# Nanobody replacements against a Quadrisphaera DUF4276 family protein

The target is a DUF4276 family protein from Quadrisphaera, or possibly one domain of it.

Target sequence: MPDPQDLVGVLVEGETDLPAVDSLLASCGLARDAARTIVALGKGQLDSRIASVNRNARRQRWFVLRDLDRDGGRCALVLRRSLLAPERQEPDLVLRIAVTSLESWLLADSEAFAEHFKVPLSKVPGRPDDLDDAKVALVNACRSSQSRAVRAGMVPPAQTRRRVGPEYVALIGDYCREAWRPTVAATGSPSLERALRDIRRRFGGDS

Starting nanobody, numbered sequentially along the chain: QVQLQESGGGLVQPGGSLRLSCAASGTTIGLYQWGWYRQAPGKERELVASILADGDAMYAESVEGRFTISRDNVKNTLYLQMNSLKPEDTAMYYCRDVLGTSWGQGTQVTVSS

Folding the sequences together gives this model.
Amino acid sequence: MPDPQDLVGVLVEGETDLPAVDSLLASCGLARDAARTIVALGKGQLDSRIASVNRNARRQRWFVLRDLDRDGGRCALVLRRSLLAPERQEPDLVLRIAVTSLESWLLADSEAFAEHFKVPLSKVPGRPDDLDDAKVALVNACRSSQSRAVRAGMVPPAQTRRRVGPEYVALIGDYCREAWRPTVAATGSPSLERALRDIRRRFGGDS
Amino acid sequence: QVQLQESGGGLVQPGGSLRLSCAASGTTIGLYQWGWYRQAPGKERELVASILADGDAMYAESVEGRFTISRDNVKNTLYLQMNSLKPEDTAMYYCRDVLGTSWGQGTQVTVSS
């Protein structure tokens, strides 16, 4: 049972982000507070809640994860500033932008990704923070998987306009829990490195 | 053990309305974030509406303005009022604690002329 001082409230864009956030917080000796977990239905709903979460951060720790995507002129600092304005950021709020999205962070541990999804390492993008669309890149890497289950689960059927396969959520969750290493991924992702640094600085999250 | 029973689905014409219900036991709806998910054939389940413990609601863009989530904490029941239904709303609908791991059998909604 985690120590109450190790618990962090979380606001994310969708439930698919939670396994990655759990792994990220655990790497800092922290745990997500189930009672203070908010799963937004997309970035618009997340953005509208930042002010109230920031005010609650006067009393309790909060971590907010938001993808950059194509927002803020593709600049994480511009986006982060616009999300907080006009609020002054409370010390116990960590608001971080995944560049270019959470999938970039997942791809940044290229060896774990290749091993877990049975994808040739050469097919895993080497600079995931430069990807125009990291989710597409991740799915495309999985098209090269030796595993039929991975291809069927991660890759959308050809006759649909879906962006991901029917088991994407479950399989990404498994990857985050079983294989993805946030501290290794941070060596390949400046936005993830900054996120880990901010968590440690504001929450003192050393295990 | 958590048990979930969805009901209220059916066949309806475009523009029609349905009200879904979800009875829960072994858990308390009013203490957590609960939501309605839907799954069309060949697609992943998607969260379309959710209600926070404080009663505030959120909606996917595809249903905002047409769907209303609510709950009755005395009956421990979650509701989804679906208005102005479209053929693309056709799916099996499920309720769940957003952080939970259990699924009910769902209730089928079919929107067809």

All structures and binding outcomes here are computed predictions, not measurements.

## Step 1: L52K+Y59D

In the binder's CDR2, L52 rests against target I38, while Y59 grazes target L41 and Q45. With L52K+Y59D, the binder may well bind the target far less avidly, and the starting design remains the running best.

The variant has no reliable placement on the target. A charged lysine may be a poor neighbor for the nonpolar I38, but the effects of the two replacements cannot be separated.

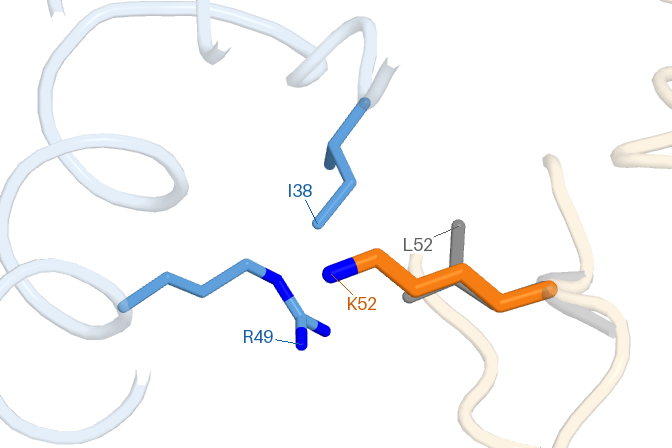
L52K near target I38 and R49, overlaid on the earlier design's pose, with the old side chain gray, the new one orange and target residues blue. The close-ups each come from a single predicted structure, whose polar contacts are dashed; some don't hold up in repeat predictions, and the text doesn't count them.

## Step 2: R96Y

Binder R96, in CDR3, forms a salt bridge with E15 on a target helix. In silico, R96Y should lower affinity for the target sharply, so it is dropped.

No dependable binding pose emerges. Tyrosine can donate a hydrogen bond but has no positive charge to offer the glutamate, which suggests that the charge pair helps anchor the complex.

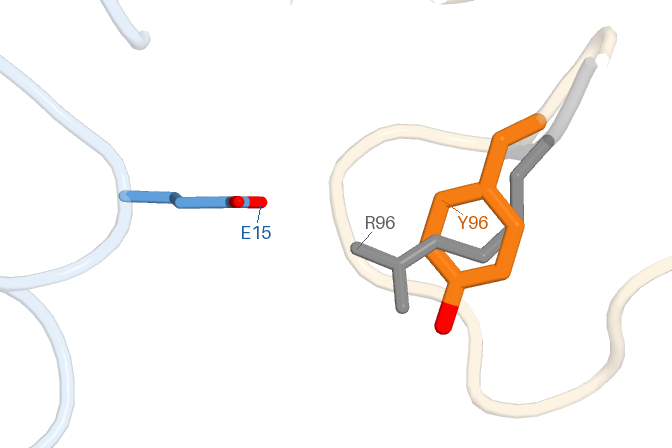
R96Y beside target E15.

## Step 3: Q33L

Binder Q33, in CDR1, hydrogen-bonds to the backbone of V39 in a target strand. The predicted outcome of Q33L is a much less stable complex, and the running best is unchanged.

The binder's position becomes uncertain. Leucine is close to glutamine in size but lacks its amide, so the likely cost is the backbone hydrogen bond.

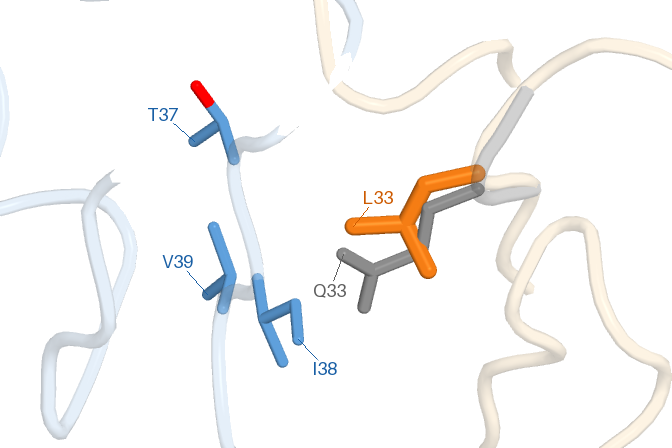
Q33L near target T37, I38 and V39, overlaid on the earlier design's pose.

## Step 4: Y59F+R96G

Binder Y59 lightly brushes target L41 and Q45, and binder R96 pairs with target E15. Looking at Y59F+R96G, the predicted binding verdict is unfavorable, and neither replacement is kept.

The new contacts cannot be assigned with confidence. Phenylalanine removes only a hydroxyl, whereas glycine removes the whole charged side chain. Given step 2, the missing salt bridge is the likelier cause, though this pair does not isolate it.

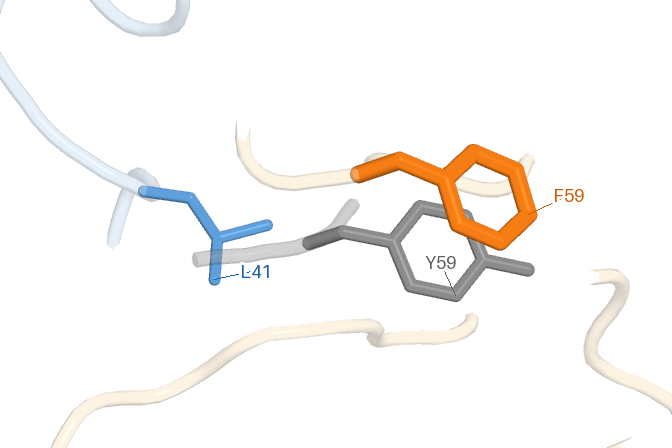
Y59F beside target L41.

## Step 5: Y59E+L99I

Binder Y59 lies at the edge of target L41 and Q45, and L99, in CDR3, leans on target A34 and T37. With Y59E+L99I, the binder may well bind the target about as before, and the starting design stays the running best.

E59 skims the same residues as the tyrosine, and I99 keeps the leucine's partners. The side chain at 59 appears to matter little, and exchanging one branched aliphatic residue for another at 99 seems tolerated.

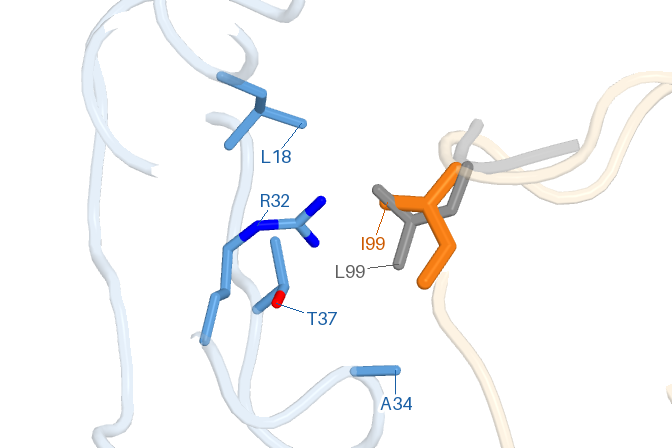
L99I among target L18, R32, A34 and T37.

## Step 6: T28P+L31Q

Binder T28 and L31 lie in CDR1, and neither is in sustained contact with the target. In silico, T28P+L31Q should raise affinity for the target, and this variant becomes the running best.

P28 and Q31 also stay clear of the target, so contacts do not explain the gain. Proline may stiffen the loop and glutamine may suit an exposed position, but neither is tested alone.

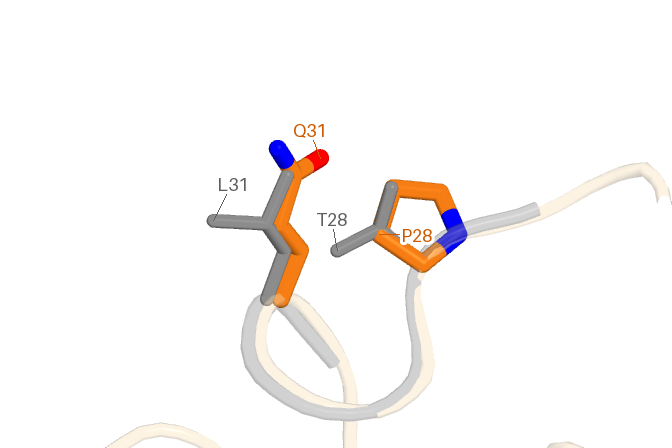
T28P+L31Q, with no target residue near enough to be drawn.

## Step 7: L99R

Binder L99 sits against target A34 and T37. L99R is predicted to stabilize the complex with the target, and it joins P28 and Q31 in the running best.

R99 keeps the contact with A34, while binder V98 now meets target T37 and binder Y32 settles against target A34 and A35. Arginine's long aliphatic stem can stand in for leucine while its charged tip reaches toward water. The gain may come from the closer fit of the neighboring residues, since R99 shows no salt bridge in this design.

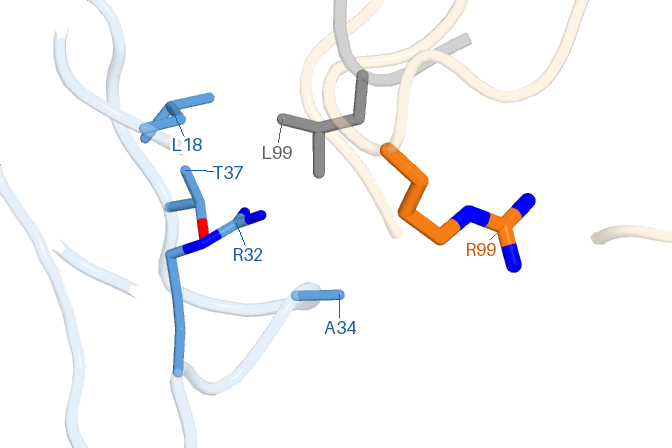
L99R among target L18, R32, A34 and T37.

## Step 8: R96Y

In the updated running best, binder R96 still forms its salt bridge with target E15. Looking at R96Y on this background, the predicted binding verdict is strongly unfavorable, and R96 stays.

Y96 makes no lasting contact with the target. Binder R45, in the framework, takes over the salt bridge to E15 and touches target V169, while binder E44 meets target V164. These contacts do not make up the loss, so it seems to matter which position supplies the positive charge.

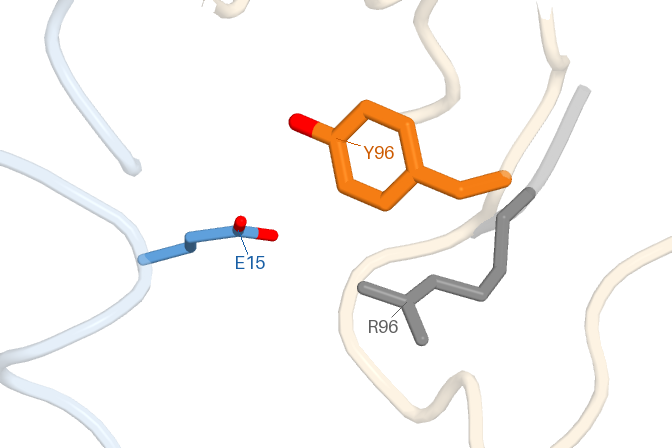
R96Y next to target E15.

## Step 9: A53P

Binder A53, in CDR2, only just reaches A35 in a target loop. With A53P, the binder may well bind the target more avidly, and the replacement is carried into the running best.

P53 has the same faint contact with A35, so no new interaction accounts for the result. Proline restricts the backbone and may hold CDR2 in a suitable shape.

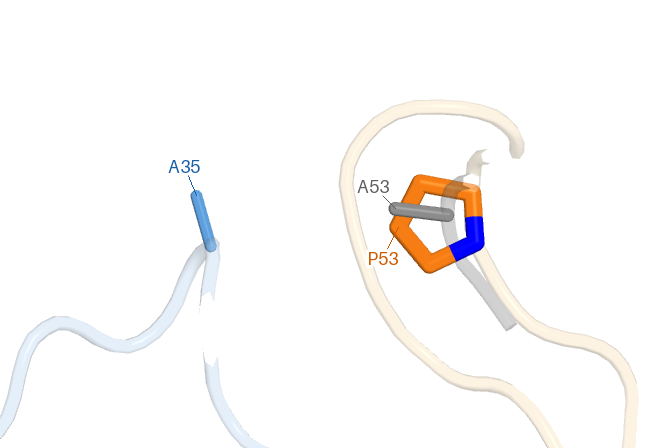
A53P beside target A35.

## Step 10: L52T+P53R

Binder L52 rests on target I38, and P53 grazes target A35. In silico, L52T+P53R should raise affinity for the target. The pair enters the running best, displacing the proline from step 9.

The smaller T52 only brushes I38, which binder Q33 now contacts. R53 lies against target R36 despite their like charges, an arrangement arginines can adopt by stacking their flat tips. In CDR3, binder V98 loses target T37, but R99 gains contact with target L18 and a salt bridge to target D22. The benefit may be spread across this adjusted fit and cannot be assigned to either replacement.

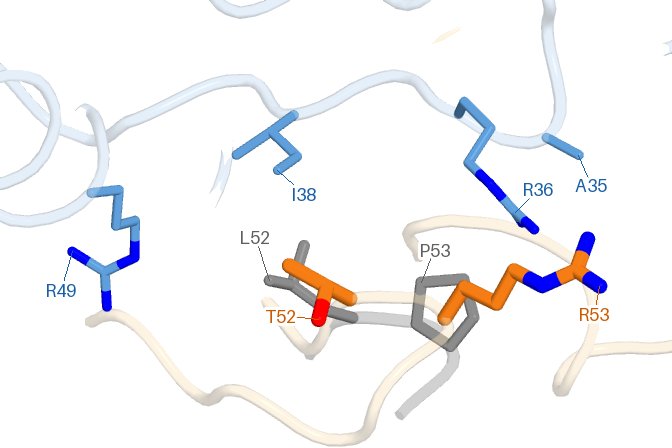
L52T+P53R near target A35, R36, I38 and R49.

## Step 11: R96I

Binder R96 remains paired with target E15. The predicted outcome of R96I is a severely destabilized complex, so the step 10 design remains the running best.

I96 does not engage the target. Binder V98 shifts from target V39 to T37, and binder R99 loses both target L18 and its salt bridge to D22. Every uncharged residue tried at 96 accompanies weaker predicted binding, and here the arginine also appears to hold the rest of CDR3 in place.

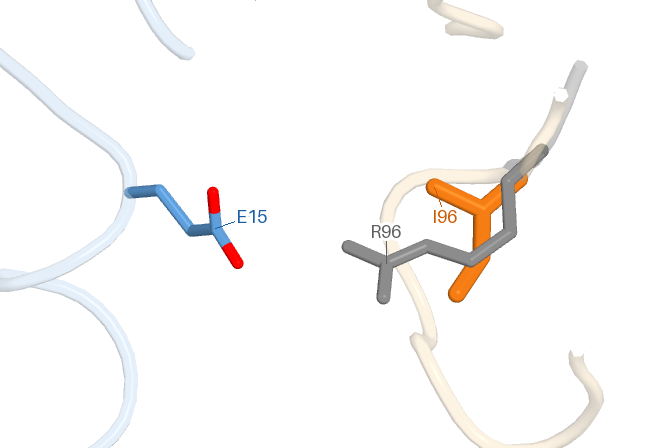
R96I beside target E15.

## Step 12: R53L

Binder R53 lies against target R36, with their positive charges close together. Looking at R53L, the predicted binding verdict is unfavorable, and R53 is retained.

L53 loses R36 and merely skims target A35. Binder A57 gains a backbone hydrogen bond to target R49, but in the framework Y37 loses target E15 and G42 loses its backbone hydrogen bond to target R162. The arginine contact is probably worth more than any repulsion it brings, and removing it may tilt the binder slightly.

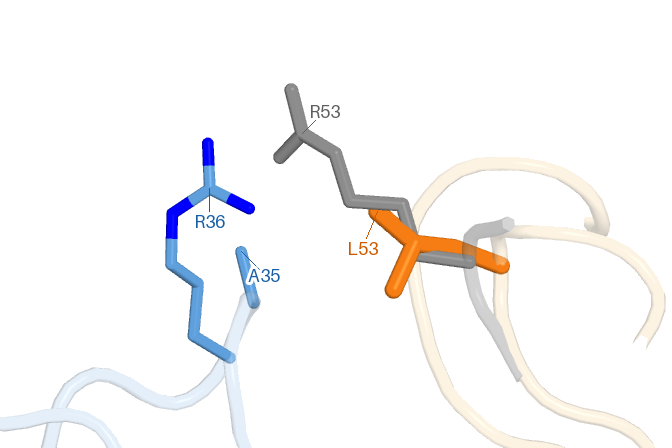
R53L near target A35 and R36.

## Step 13: R99S

Binder R99 now lies along target L18, R32, A34 and T37, with a hydrogen bond to T37 and a salt bridge to D22, though it sits near the like charge of R32. With R99S, the binder may well bind the target less avidly, and the running best keeps R99.

S99 has only glancing contact with L18, R32, A34 and T37. Serine is probably too short to fill this site, and it has no charge to pair with D22.

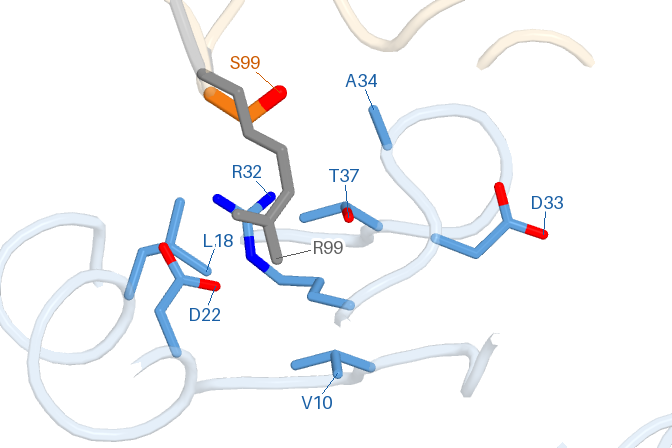
R99S among target V10, L18, D22, R32, D33, A34 and T37.

## Step 14: Q33W+S50D

Binder Q33 contacts target I38 and V39 and hydrogen-bonds to the V39 backbone, while S50, in CDR2, brushes target V39 and L41. In silico, Q33W+S50D should lower affinity for the target greatly, and both replacements are discarded.

The variant finds no convincing pose. Tryptophan may crowd the strand and forfeit the hydrogen bond, while aspartate brings a charge up to nonpolar side chains. Either could be responsible.

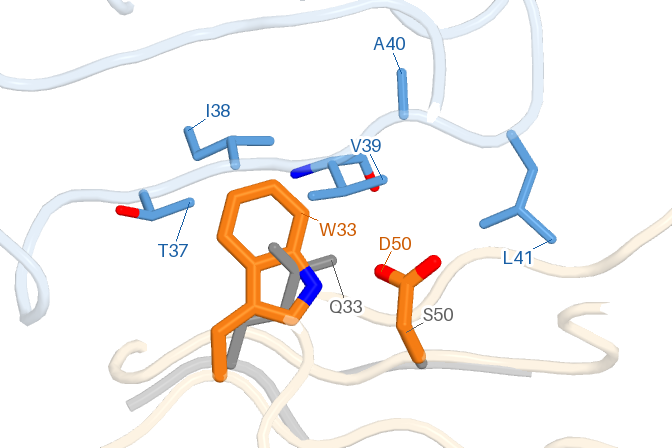
Q33W+S50D near target T37, I38, V39, A40 and L41, overlaid on the earlier design's pose.

## Step 15: Q33L

In the running best, binder Q33 combines its hydrogen bond to the target V39 backbone with packing against I38 and V39. Q33L is predicted to destabilize the complex with the target severely, and Q33 stays.

As in step 3, the binder cannot be placed reliably. Although the neighboring target side chains are hydrophobic, the strand's backbone seems to need a polar partner, and the gains elsewhere do not compensate.

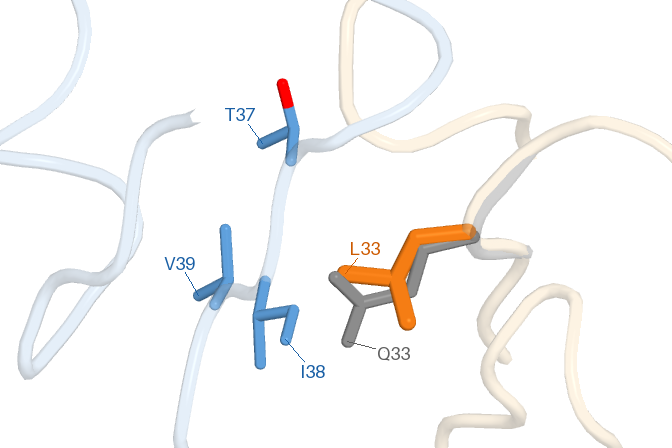
Q33L beside target T37, I38 and V39, overlaid on the earlier design's pose.

## Step 16: R99F

Binder R99 spans target L18, R32, A34 and T37, hydrogen-bonding to T37 and pairing with D22. Looking at R99F, the predicted binding verdict is strongly unfavorable, so the running best stands.

No trustworthy pose results. Phenylalanine can make neither polar interaction. Because the uncharged leucine and isoleucine fit here in earlier designs, the broad, rigid ring may also be the wrong shape.

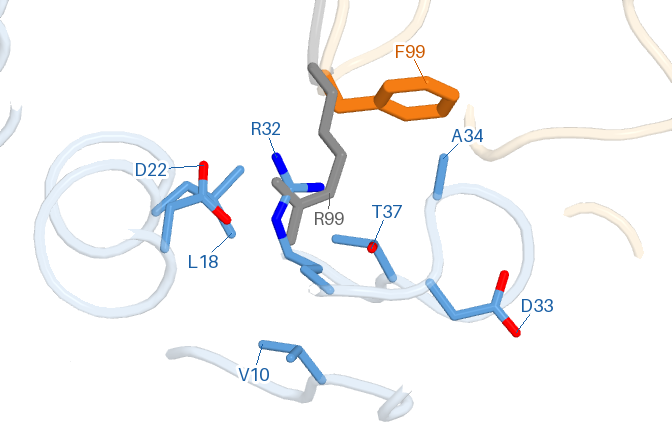
R99F among target V10, L18, D22, R32, D33, A34 and T37.

## Step 17: Y32D+A57W

Binder Y32, in CDR1, covers target A34 and A35, and A57, in CDR2, lightly touches target R49. With Y32D+A57W, the binder may well bind the target far less avidly, and neither replacement is adopted.

The arrangement of the complex is unresolved. Aspartate would trade a ring that covers the alanines for a short, charged group, and tryptophan may disturb the nearby salt bridge between binder D56 and target R49. Their shares of the loss are unknown.

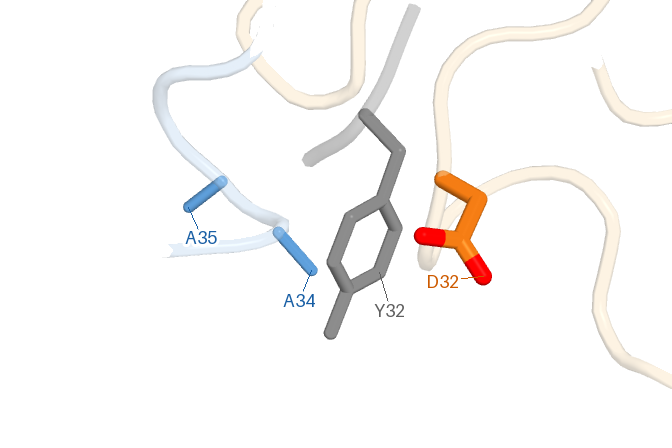
Y32D beside target A34 and A35.

## The overall best design

The best design is the one from step 10, which differs from the start by T28P+L31Q+L52T+A53R+L99R. Its predicted binding is far better than that of the starting design, and its interface is modelled with confidence.

Final sequence: QVQLQESGGGLVQPGGSLRLSCAASGTPIGQYQWGWYRQAPGKERELVASITRDGDAMYAESVEGRFTISRDNVKNTLYLQMNSLKPEDTAMYYCRDVRGTSWGQGTQVTVSS

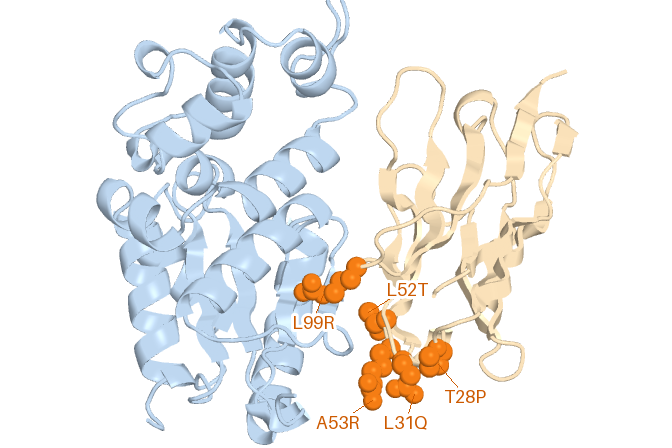
The whole final complex, with the target pale blue, the binder pale orange and the side chains that differ from the start as orange spheres.

## What this target wants from a binder

The predictions favor two polar anchors above all: arginine at binder position 96 to pair with target E15, and glutamine at 33 to hydrogen-bond to the target V39 backbone. At 99 they favor a long, flexible, positive side chain that can lie along target L18, A34 and T37 and reach D22. At 53, arginine against target R36 is preferred to leucine, so nearby like charges are not by themselves a reason to change a residue.

Around these, the best model sets binder Y32 on target A34 and A35, V98 on V39, and D56 in a salt bridge with R49. Binder M58 and L47 cover target L41, and framework residues 42 to 44 meet the target loop at R162 and P166. Most of these positions are not varied, and Y32 only within a pair, so their importance is inferred from contacts. P28 with Q31, and T52 with R53, are favored as pairs, while position 59 bonds to target Q45 through its backbone and seems less particular about its side chain.

The predictions argue against removing the charge at 96, putting a hydrophobic residue at 33, and using a very short or aromatic side chain at 99. Charged replacements at 32, 50 and 52, beside nonpolar target residues, also merit caution, although each is tried only alongside another change.